# Fitting a nanobody to an acidic helical surface

How can a binder cover greasy side chains without stranding the charges beside them? This site, on a carrier domain-containing protein from Acidobacteriaceae, mixes leucines with glutamates and aspartates, which need polar partners when water is displaced. All structures and effects here are computed expectations, and real binding may differ.

Target sequence: MQIAINSTADIEALLIKLIKEGNPETPAEVVESKTVPFKDIKGFDSLSALEILTELEEETGIHVEDDIFYVDVKPKKFRSIQETASAIWATLQKGGKQHA

Starting nanobody: QVQLVESGGGLVQAGGSLRLSCAASGFTGPRYYLAWYRQAPGKEREWVAAILSSKTSERYADSVKGRFTISRDNAKNTVYLQMNSLKPEDTAVYYCNVLIVSEDPPFDSYWGQGTQVTVSA

Predicted starting complex, target first:
């Protein structure tokens, strides 16, 4: 059964949950809205990112590419969890896929 | 040079089974992400299954849960998709996808050329 997503806040909460589950060595209080996973979570890399996105897709049907975690500017800017959730929501508003 | 070769596709009757293989070569290191995607004519590519290596677990799209099983043979760098109870809706080109672990974007992922699966009623 897939989780229905109705807001940026729903995505943010799900990302926090998934990131905590995938990074059990990180204190739970470190994983919050303003956390930048690639900067603030030790050992977070492209595999971590893809596994989080895979779990997101399994739970919600939402597909996004792994570049959702950063803004391709110079120098590269990694997104916070909150910013990532907003970017995912924006993708959905442009005709992204959410299936029940 | 990274290369992915899918095989095992074909024509099968509804209710039948197929096993797809994806042989990966041209990269080193023990950590990578392996997944299967599919694309039916006129539709966007959709995720099917993946192995979450850091969690030692497999994940599946709702449409294939209970029917498809992803597995891998680390010694051969090969991932498999066992597809049982096939339905006409499973008709698609199936693609293998690998991501090579990186700390610095852009994150490099690689795709095979695909293998056709056709399920007749």
């Amino acid at each position: 059964m897939q989780i229905a997503i109705n807001s940026t806040a729903d995505i943010e909460a799900l990302l926090i949950k998934l990131i905590k589950e995938g990074n059990p060595e990180t204190p739970a209080e470190v994983v919050e809205s303003k956390t930048v996973p690639f900067k603030d979570i030790k050992g977070f890399d492209s595999l971590s990112a893809l596994e989080i996105l895979t779990e997101l897709e399994e739970e919600t049907g939402i597909h996004v590419e792994d570049d959702i975690f950063y803004v391709d500017v110079k120098p590269k800017k990694f997104r916070s969890i909150q910013e990532t959730a907003s970017a995912i929501w924006a993708t959905l508003q442009k005709g992204g896929k959410q299936h029940a | 040079q990274v290369q992915l070769v899918e095989s095992g596709g074909g024509l099968v009757q509804a209710g039948g089974s197929l096993r797809l293989s994806c042989a990966a070569s041209g990269f080193t290191g023990p950590r990578y992400y392996l997944a299967w995607y599919r694309q039916a004519p006129g539709k966007e590519r959709e995720w099917v299954a993946a192995i979450l290596s850091s969690k030692t677990s497999e994940r599946y799209a709702d449409s294939v849960k209970g029917r498809f099983t992803i597995s891998r043979d680390n010694a051969k760098n090969t991932v498999y998709l066992q597809m049982n109870s096939l339905k006409p809706e499973d008709t698609a080109v199936y693609y293998c996808n690998v991501l090579i672990v990186s700390e610095d974007p852009p994150f490099d992922s690689y795709w095979g050329q695909g293998t056709q699966v056709t399920v007749s009623a």

Numbering is sequential along each chain, without antibody conventions. Each round makes swaps in the parent sequence, the best binder so far, within its recognition loops, CDR1 to CDR3.

## Round 1: L99V

Leu99 in CDR3 rests against target Ser46 and Leu50. The predicted effect of L99V on binding is favorable, and it joins the parent sequence. Val99 touches only Leu50; a shorter side chain may ease the fit.

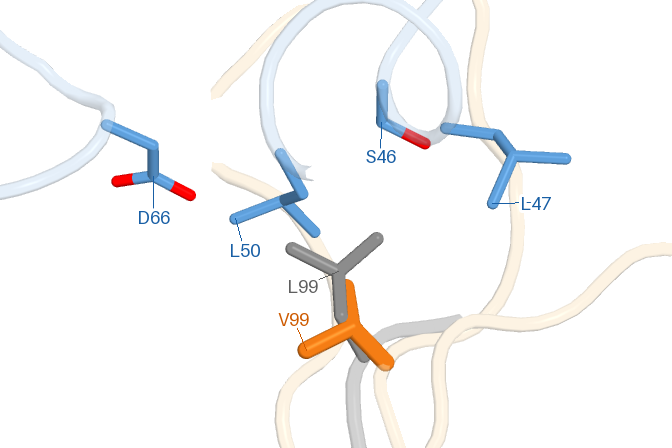
L99V (old side chain gray, new orange) beside target Ser46, Leu47, Leu50 and Asp66 (blue). Dashes in these pictures mark polar contacts in a single prediction; the discussion ignores those that don't recur across predictions.

## Round 2: L52I

Leu52 in CDR2 lies across target Glu51, Thr54 and Glu55. L52I comes out as unfavorable for predicted binding and is dropped. Ile52 loses Glu55, and the neighboring binder backbone loses its hydrogen bonds to Glu51. In this setting, earlier branching may displace the loop.

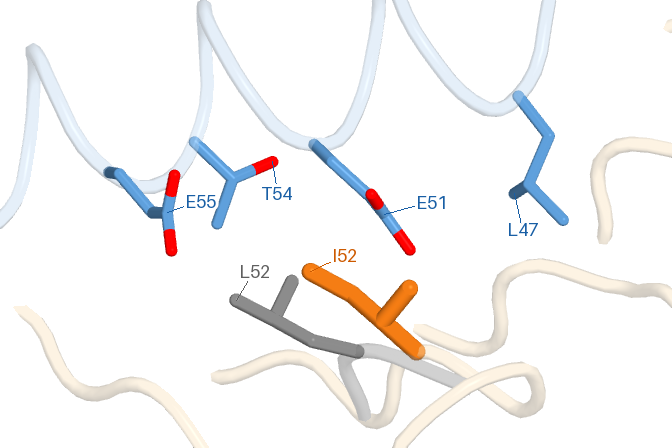
L52I beside target Leu47, Glu51, Thr54 and Glu55.

## Round 3: Y33L+R59K

Tyr33 in CDR1 touches target Leu50 and hydrogen-bonds to Thr54; Arg59 in CDR2 forms salt bridges with target Glu55 and Glu58. Put simply, this variant is predicted to stick less tightly, so the parent sequence stays. The Thr54 bond and Glu55 bridge disappear, and either loss could matter.

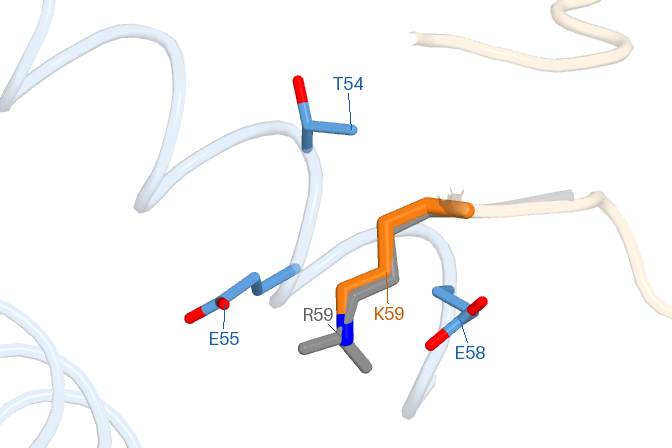
R59K beside target Thr54, Glu55 and Glu58.

## Round 4: L52R

Consider L52R, replacing the leucine over target Glu51, Thr54 and Glu55. Relative to the parent sequence, predicted affinity is sharply lowered, and the swap is discarded. No reliable pose emerges. Despite its complementary charge, arginine may be too long here.

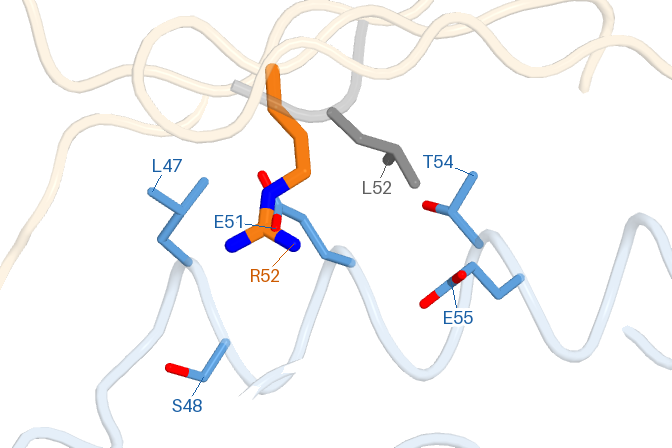
L52R, laid onto the parent's pose, beside target Leu47, Ser48, Glu51, Thr54 and Glu55.

## Round 5: R31P+D104Q

Arg31 in CDR1 pairs with target Asp45 and touches Leu47; Asp104 in CDR3 grazes target Phe78. The computed verdict is strongly detrimental, and neither swap stays. Gln104 settles against Phe78, but Pro31 has no lasting partner. The lost salt bridge may outweigh the gain.

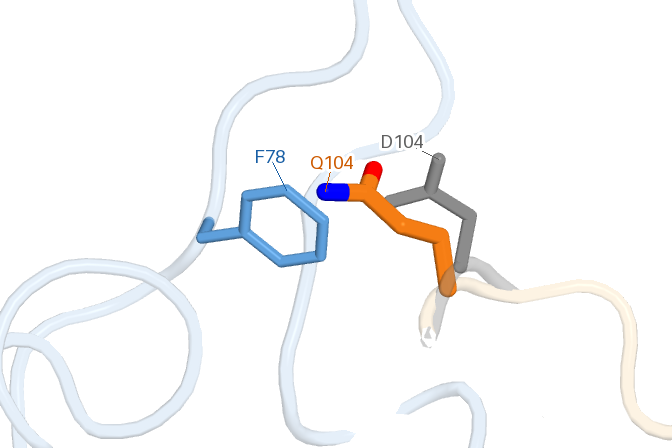
D104Q beside target Phe78.

## Round 6: S53W+P106R

Ser53 in CDR2 hydrogen-bonds through its backbone to target Glu51; Pro106 in CDR3 brushes target Tyr70 and Lys76. The predicted effect is about neutral, leaving the parent sequence unchanged. Trp53 keeps the bond, plausibly because it needs no particular side chain, while Arg106 makes no stable contact.

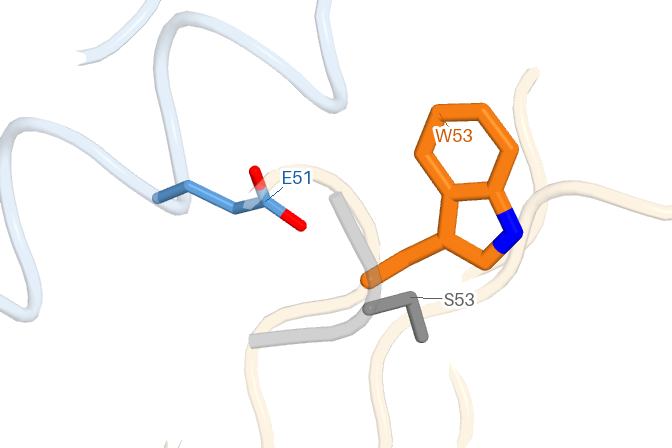
S53W beside target Glu51.

## Round 7: L52N+I100Y

Binder Leu52 covers target Glu51, Thr54 and Glu55; Ile100 in CDR3 skims target Ser46. This pair registers as very unfavorable for predicted binding and is dropped. Tyr100 remains peripheral. Asn52 hydrogen-bonds to Glu51, but the backbone bonds from binder Ser53 and Ser54 vanish, probably a poor exchange.

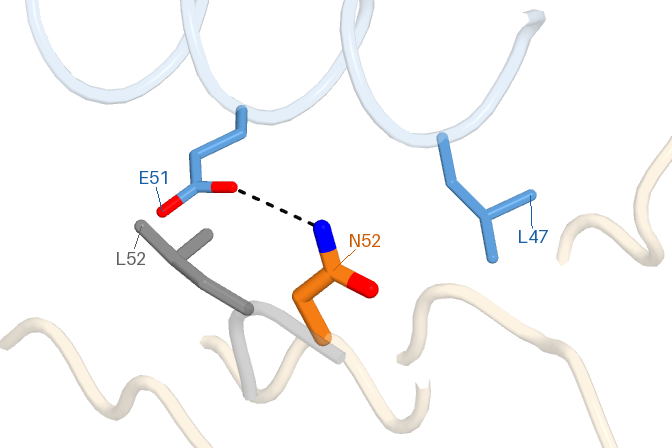
L52N beside target Leu47 and Glu51, with the old binder laid onto the new pose.

## Round 8: S54R+I100D+S102D+F107L

Binder Ser54 and Ser102 hydrogen-bond to target Glu51 and Ser46, respectively. In CDR3, Ile100 skims Ser46, and Phe107 meets target Phe38, Ser46 and Asp66. The variant is expected to stick far less tightly and is discarded. Its placement is uncertain; added carboxylates may repel this acidic surface, but no swap is isolated.

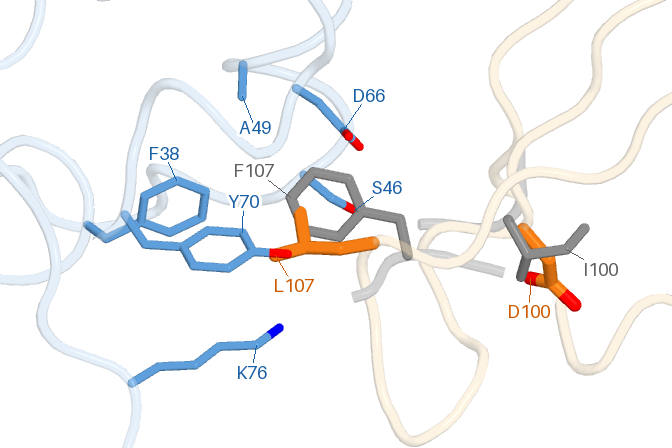
F107L and I100D beside target Phe38, Ser46, Ala49, Asp66, Tyr70 and Lys76.

## Round 9: K55E

Consider K55E, where Lys55 in CDR2 forms a salt bridge with target Glu55. Predicted affinity is greatly lowered, so lysine stays. The new glutamate finds no steady partner, and binder Ser54 releases target Glu51. Charge repulsion is the likely cause.

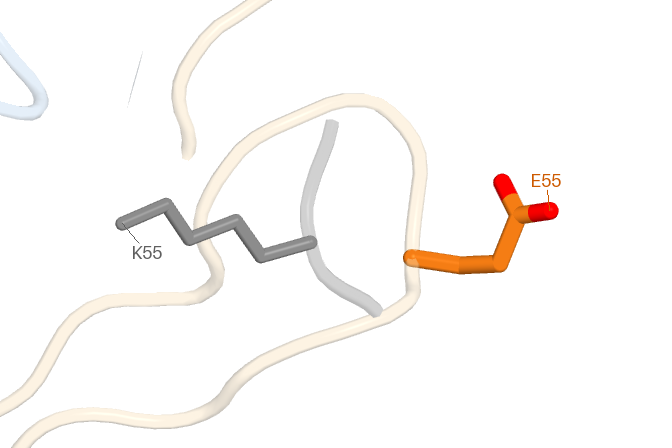
K55E, with the old binder laid onto the new pose.

## Round 10: Y33K+A50P

Binder Tyr33 contacts target Leu50 and Thr54, while Ala50 in CDR2 scarcely reaches Thr54. The modelled verdict is strongly detrimental, and both swaps are dropped. Lys33 hydrogen-bonds to Thr54 and Pro50 presses against it, but the pose shifts and CDR2 loses backbone bonds to target Glu51. Proline may strain the backbone.

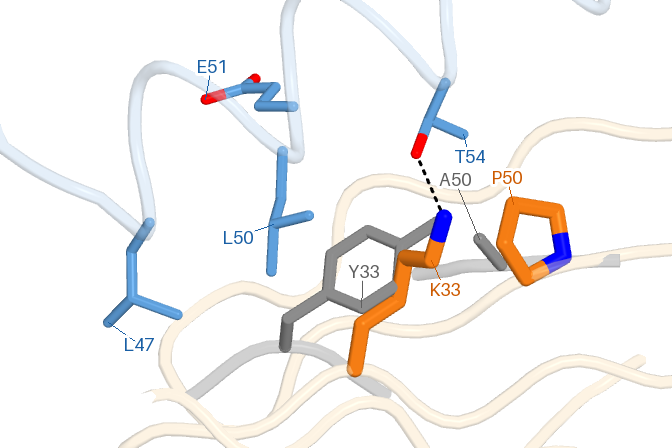
Y33K+A50P beside target Leu47, Leu50, Glu51 and Thr54.

## Round 11: R31M+R59F+V99I+F107L

Binder Arg31 pairs with target Asp45, and Arg59 with target Glu55 and Glu58. Binder Val99 touches target Leu50, and Phe107 touches target Phe38, Ser46 and Asp66. The predicted effect is severely detrimental, and nothing is kept. Without a dependable pose, contacts cannot explain why.

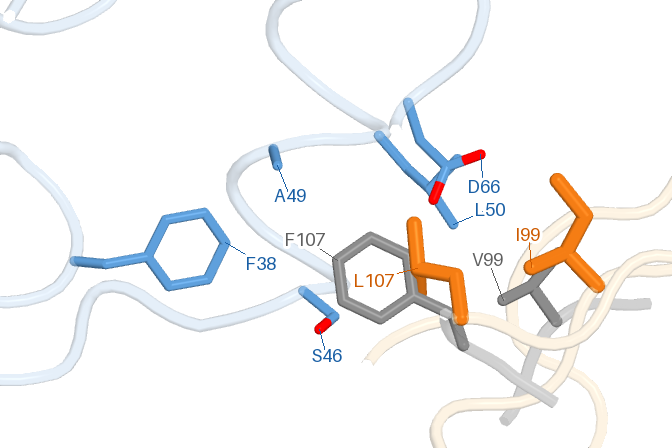
F107L and V99I beside target Phe38, Ser46, Ala49, Leu50 and Asp66.

## Round 12: K55G+S102R

Binder Lys55 pairs with target Glu55, and Ser102 hydrogen-bonds to target Ser46. These swaps are unfavorable for predicted binding and are set aside. Gly55 makes no lasting contact, and Arg102 only grazes target Asp45 and Ser46. Losing either polar link could account for it.

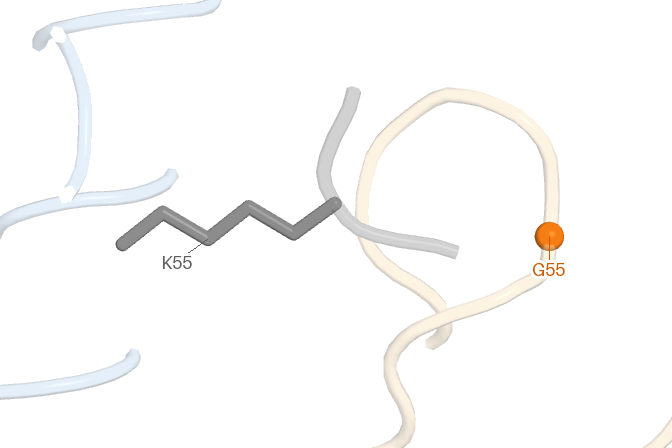
K55G, with the old binder laid onto the new pose.

## Round 13: K55H+S102L

The same lysine and serine, partners of target Glu55 and Ser46, change again. Put simply, the binder is predicted to hold less tightly, and the parent sequence stands. Leu102 retains a backbone bond to Ser46, but His55 is disengaged. Mostly uncharged, histidine probably cannot replace the salt bridge.

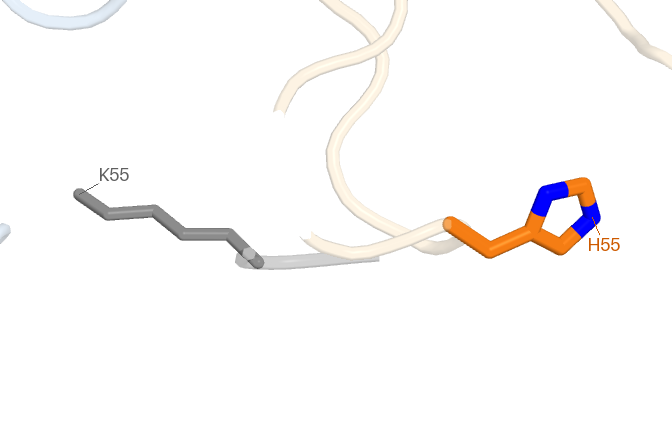
K55H, with the old binder laid onto the new pose.

## Round 14: Y33R+L52S+K55G+P105G

Consider swapping binder Tyr33, Leu52 and Lys55, which line the target helix from Leu50 to Glu55, along with Pro105, which touches target Phe38, Tyr70 and Phe78. Predicted affinity falls steeply, and the set is discarded. No trustworthy pose results, perhaps because so much packing is removed together.

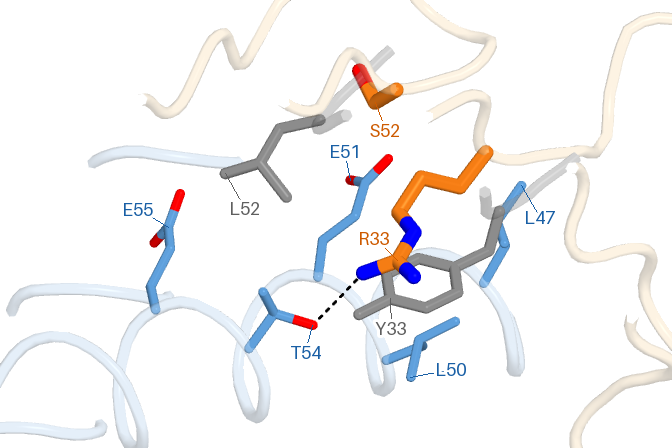
Y33R and L52S beside target Leu47, Leu50, Glu51, Thr54 and Glu55.

## Round 15: Y33K+R59F

Binder Tyr33 contacts target Leu50 and Thr54, while Arg59 bridges to target Glu55 and Glu58. The computed verdict is beneficial, and this becomes the parent sequence. In a shifted pose, Lys33 hydrogen-bonds to Thr54, and Phe59 spreads over Thr54, Glu55 and Glu58, likely exploiting their nonpolar carbons. Each swap appeared earlier in a losing set, so context seems to matter.

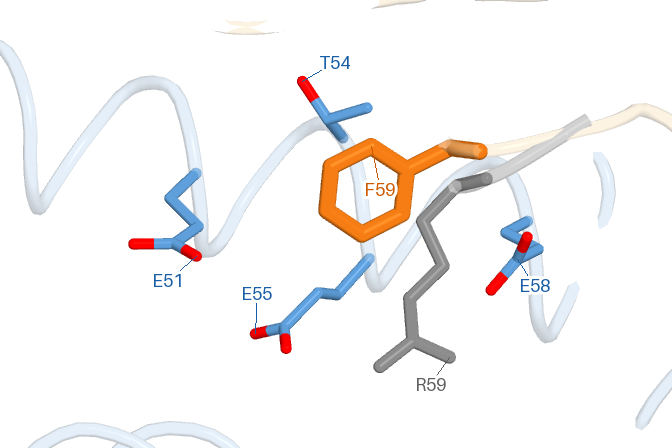
R59F beside target Glu51, Thr54, Glu55 and Glu58.

## Round 16: L52I+S102A+D104E+P106G

Binder Leu52 now touches target Leu47, Leu50, Glu51 and Thr54, while Ser102 has no steady partner. Binder Asp104 pairs with target Lys74, and Pro106 meets target Tyr70 and Val73. The predicted effect is favorable, and all are carried forward.

Ile52 keeps Glu51 and Thr54, and Ala102 stays free. Glu104 and the Gly106 backbone hydrogen-bond to target Ser46, which may offset Glu104 approaching the like-charged target Asp45. No single swap earns the credit.

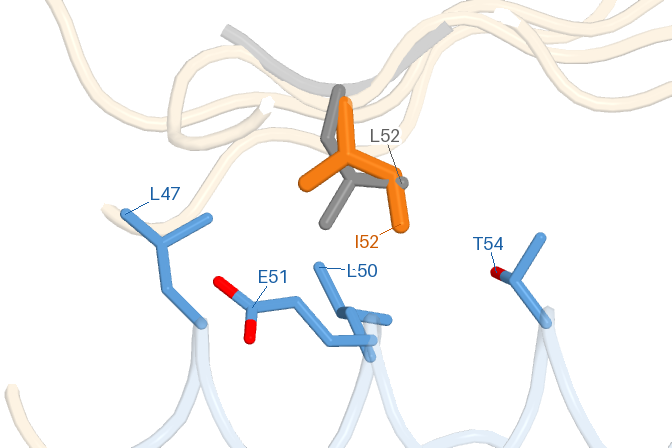
L52I beside target Leu47, Leu50, Glu51 and Thr54.

## Round 17: V99Y

Binder Val99 sits against target Leu50. V99Y comes out as unfavorable for predicted binding, so valine stays. Tyr99 keeps Leu50 and hydrogen-bonds to target Glu65, but binder Phe107 loses target Tyr70. As in the first round, less bulk seems to suit this position.

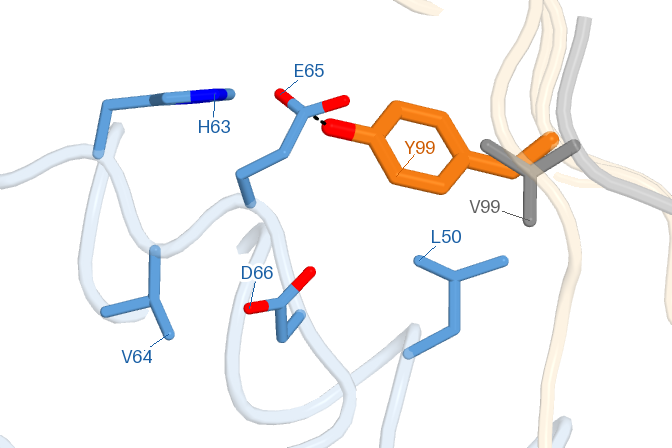
V99Y beside target Leu50, His63, Val64, Glu65 and Asp66.

## Round 18: K55Y

Binder Lys55 now leans on target Glu51 without a salt bridge. K55Y is predicted to stick about as before and is not adopted. Tyr55 touches and hydrogen-bonds to Glu51, while binder Ser54 loses its bond there, plausibly an even trade.

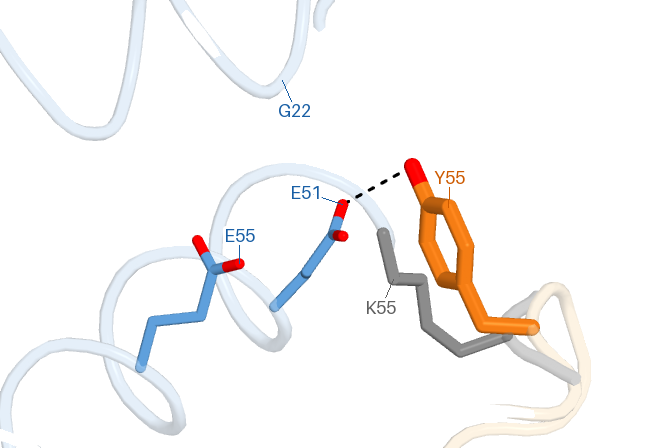
K55Y beside target Gly22, Glu51 and Glu55.

## What this target wants

The best design comes from round 16, carries Y33K+L52I+R59F+L99V+S102A+D104E+P106G, and is predicted to bind far better than the start, with a confidently modelled interface.

Final sequence: QVQLVESGGGLVQAGGSLRLSCAASGFTGPRYKLAWYRQAPGKEREWVAAIISSKTSEFYADSVKGRFTISRDNAKNTVYLQMNSLKPEDTAVYYCNVVIVAEEPGFDSYWGQGTQVTVSA

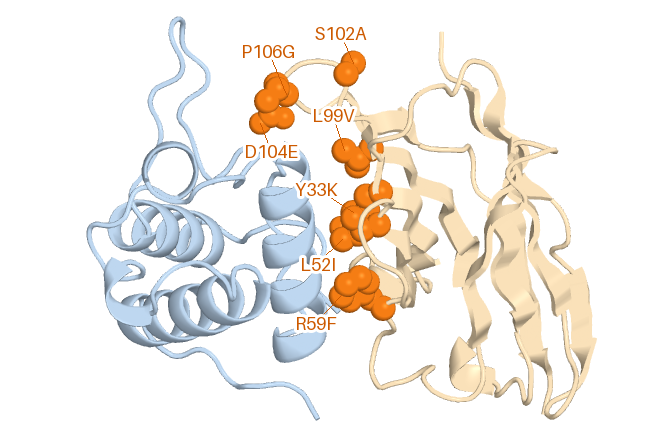
The final complex, with the target pale blue, the binder pale orange and changed side chains as orange spheres.

Along the target's acidic helix, the predictions favor nonpolar packing edged with polar partners. Binder position 52 suits leucine or isoleucine, depending on context, against target Glu51 and Thr54. Binder Phe59 and framework Trp47 cover the area around target Glu58, with Phe59 favored alongside Lys33, which hydrogen-bonds to Thr54. Binder Arg31 supplies a positive charge for target Asp45, and Ser54 a hydrogen bond for target Glu51.

In CDR3, they favor a compact Val99 against target Leu50, hydrogen bonds from positions 104 and 106 to target Ser46, and the rings of Pro105 and Phe107 near target Tyr70.

They disfavor arginine at binder position 52, bulk at 99, and a negative charge at 55, although lysine there appears replaceable once its salt bridge is gone. Small polar residues at 52, proline at 31 or 50, and leucine at 107 also warrant caution, though they appear only in combinations.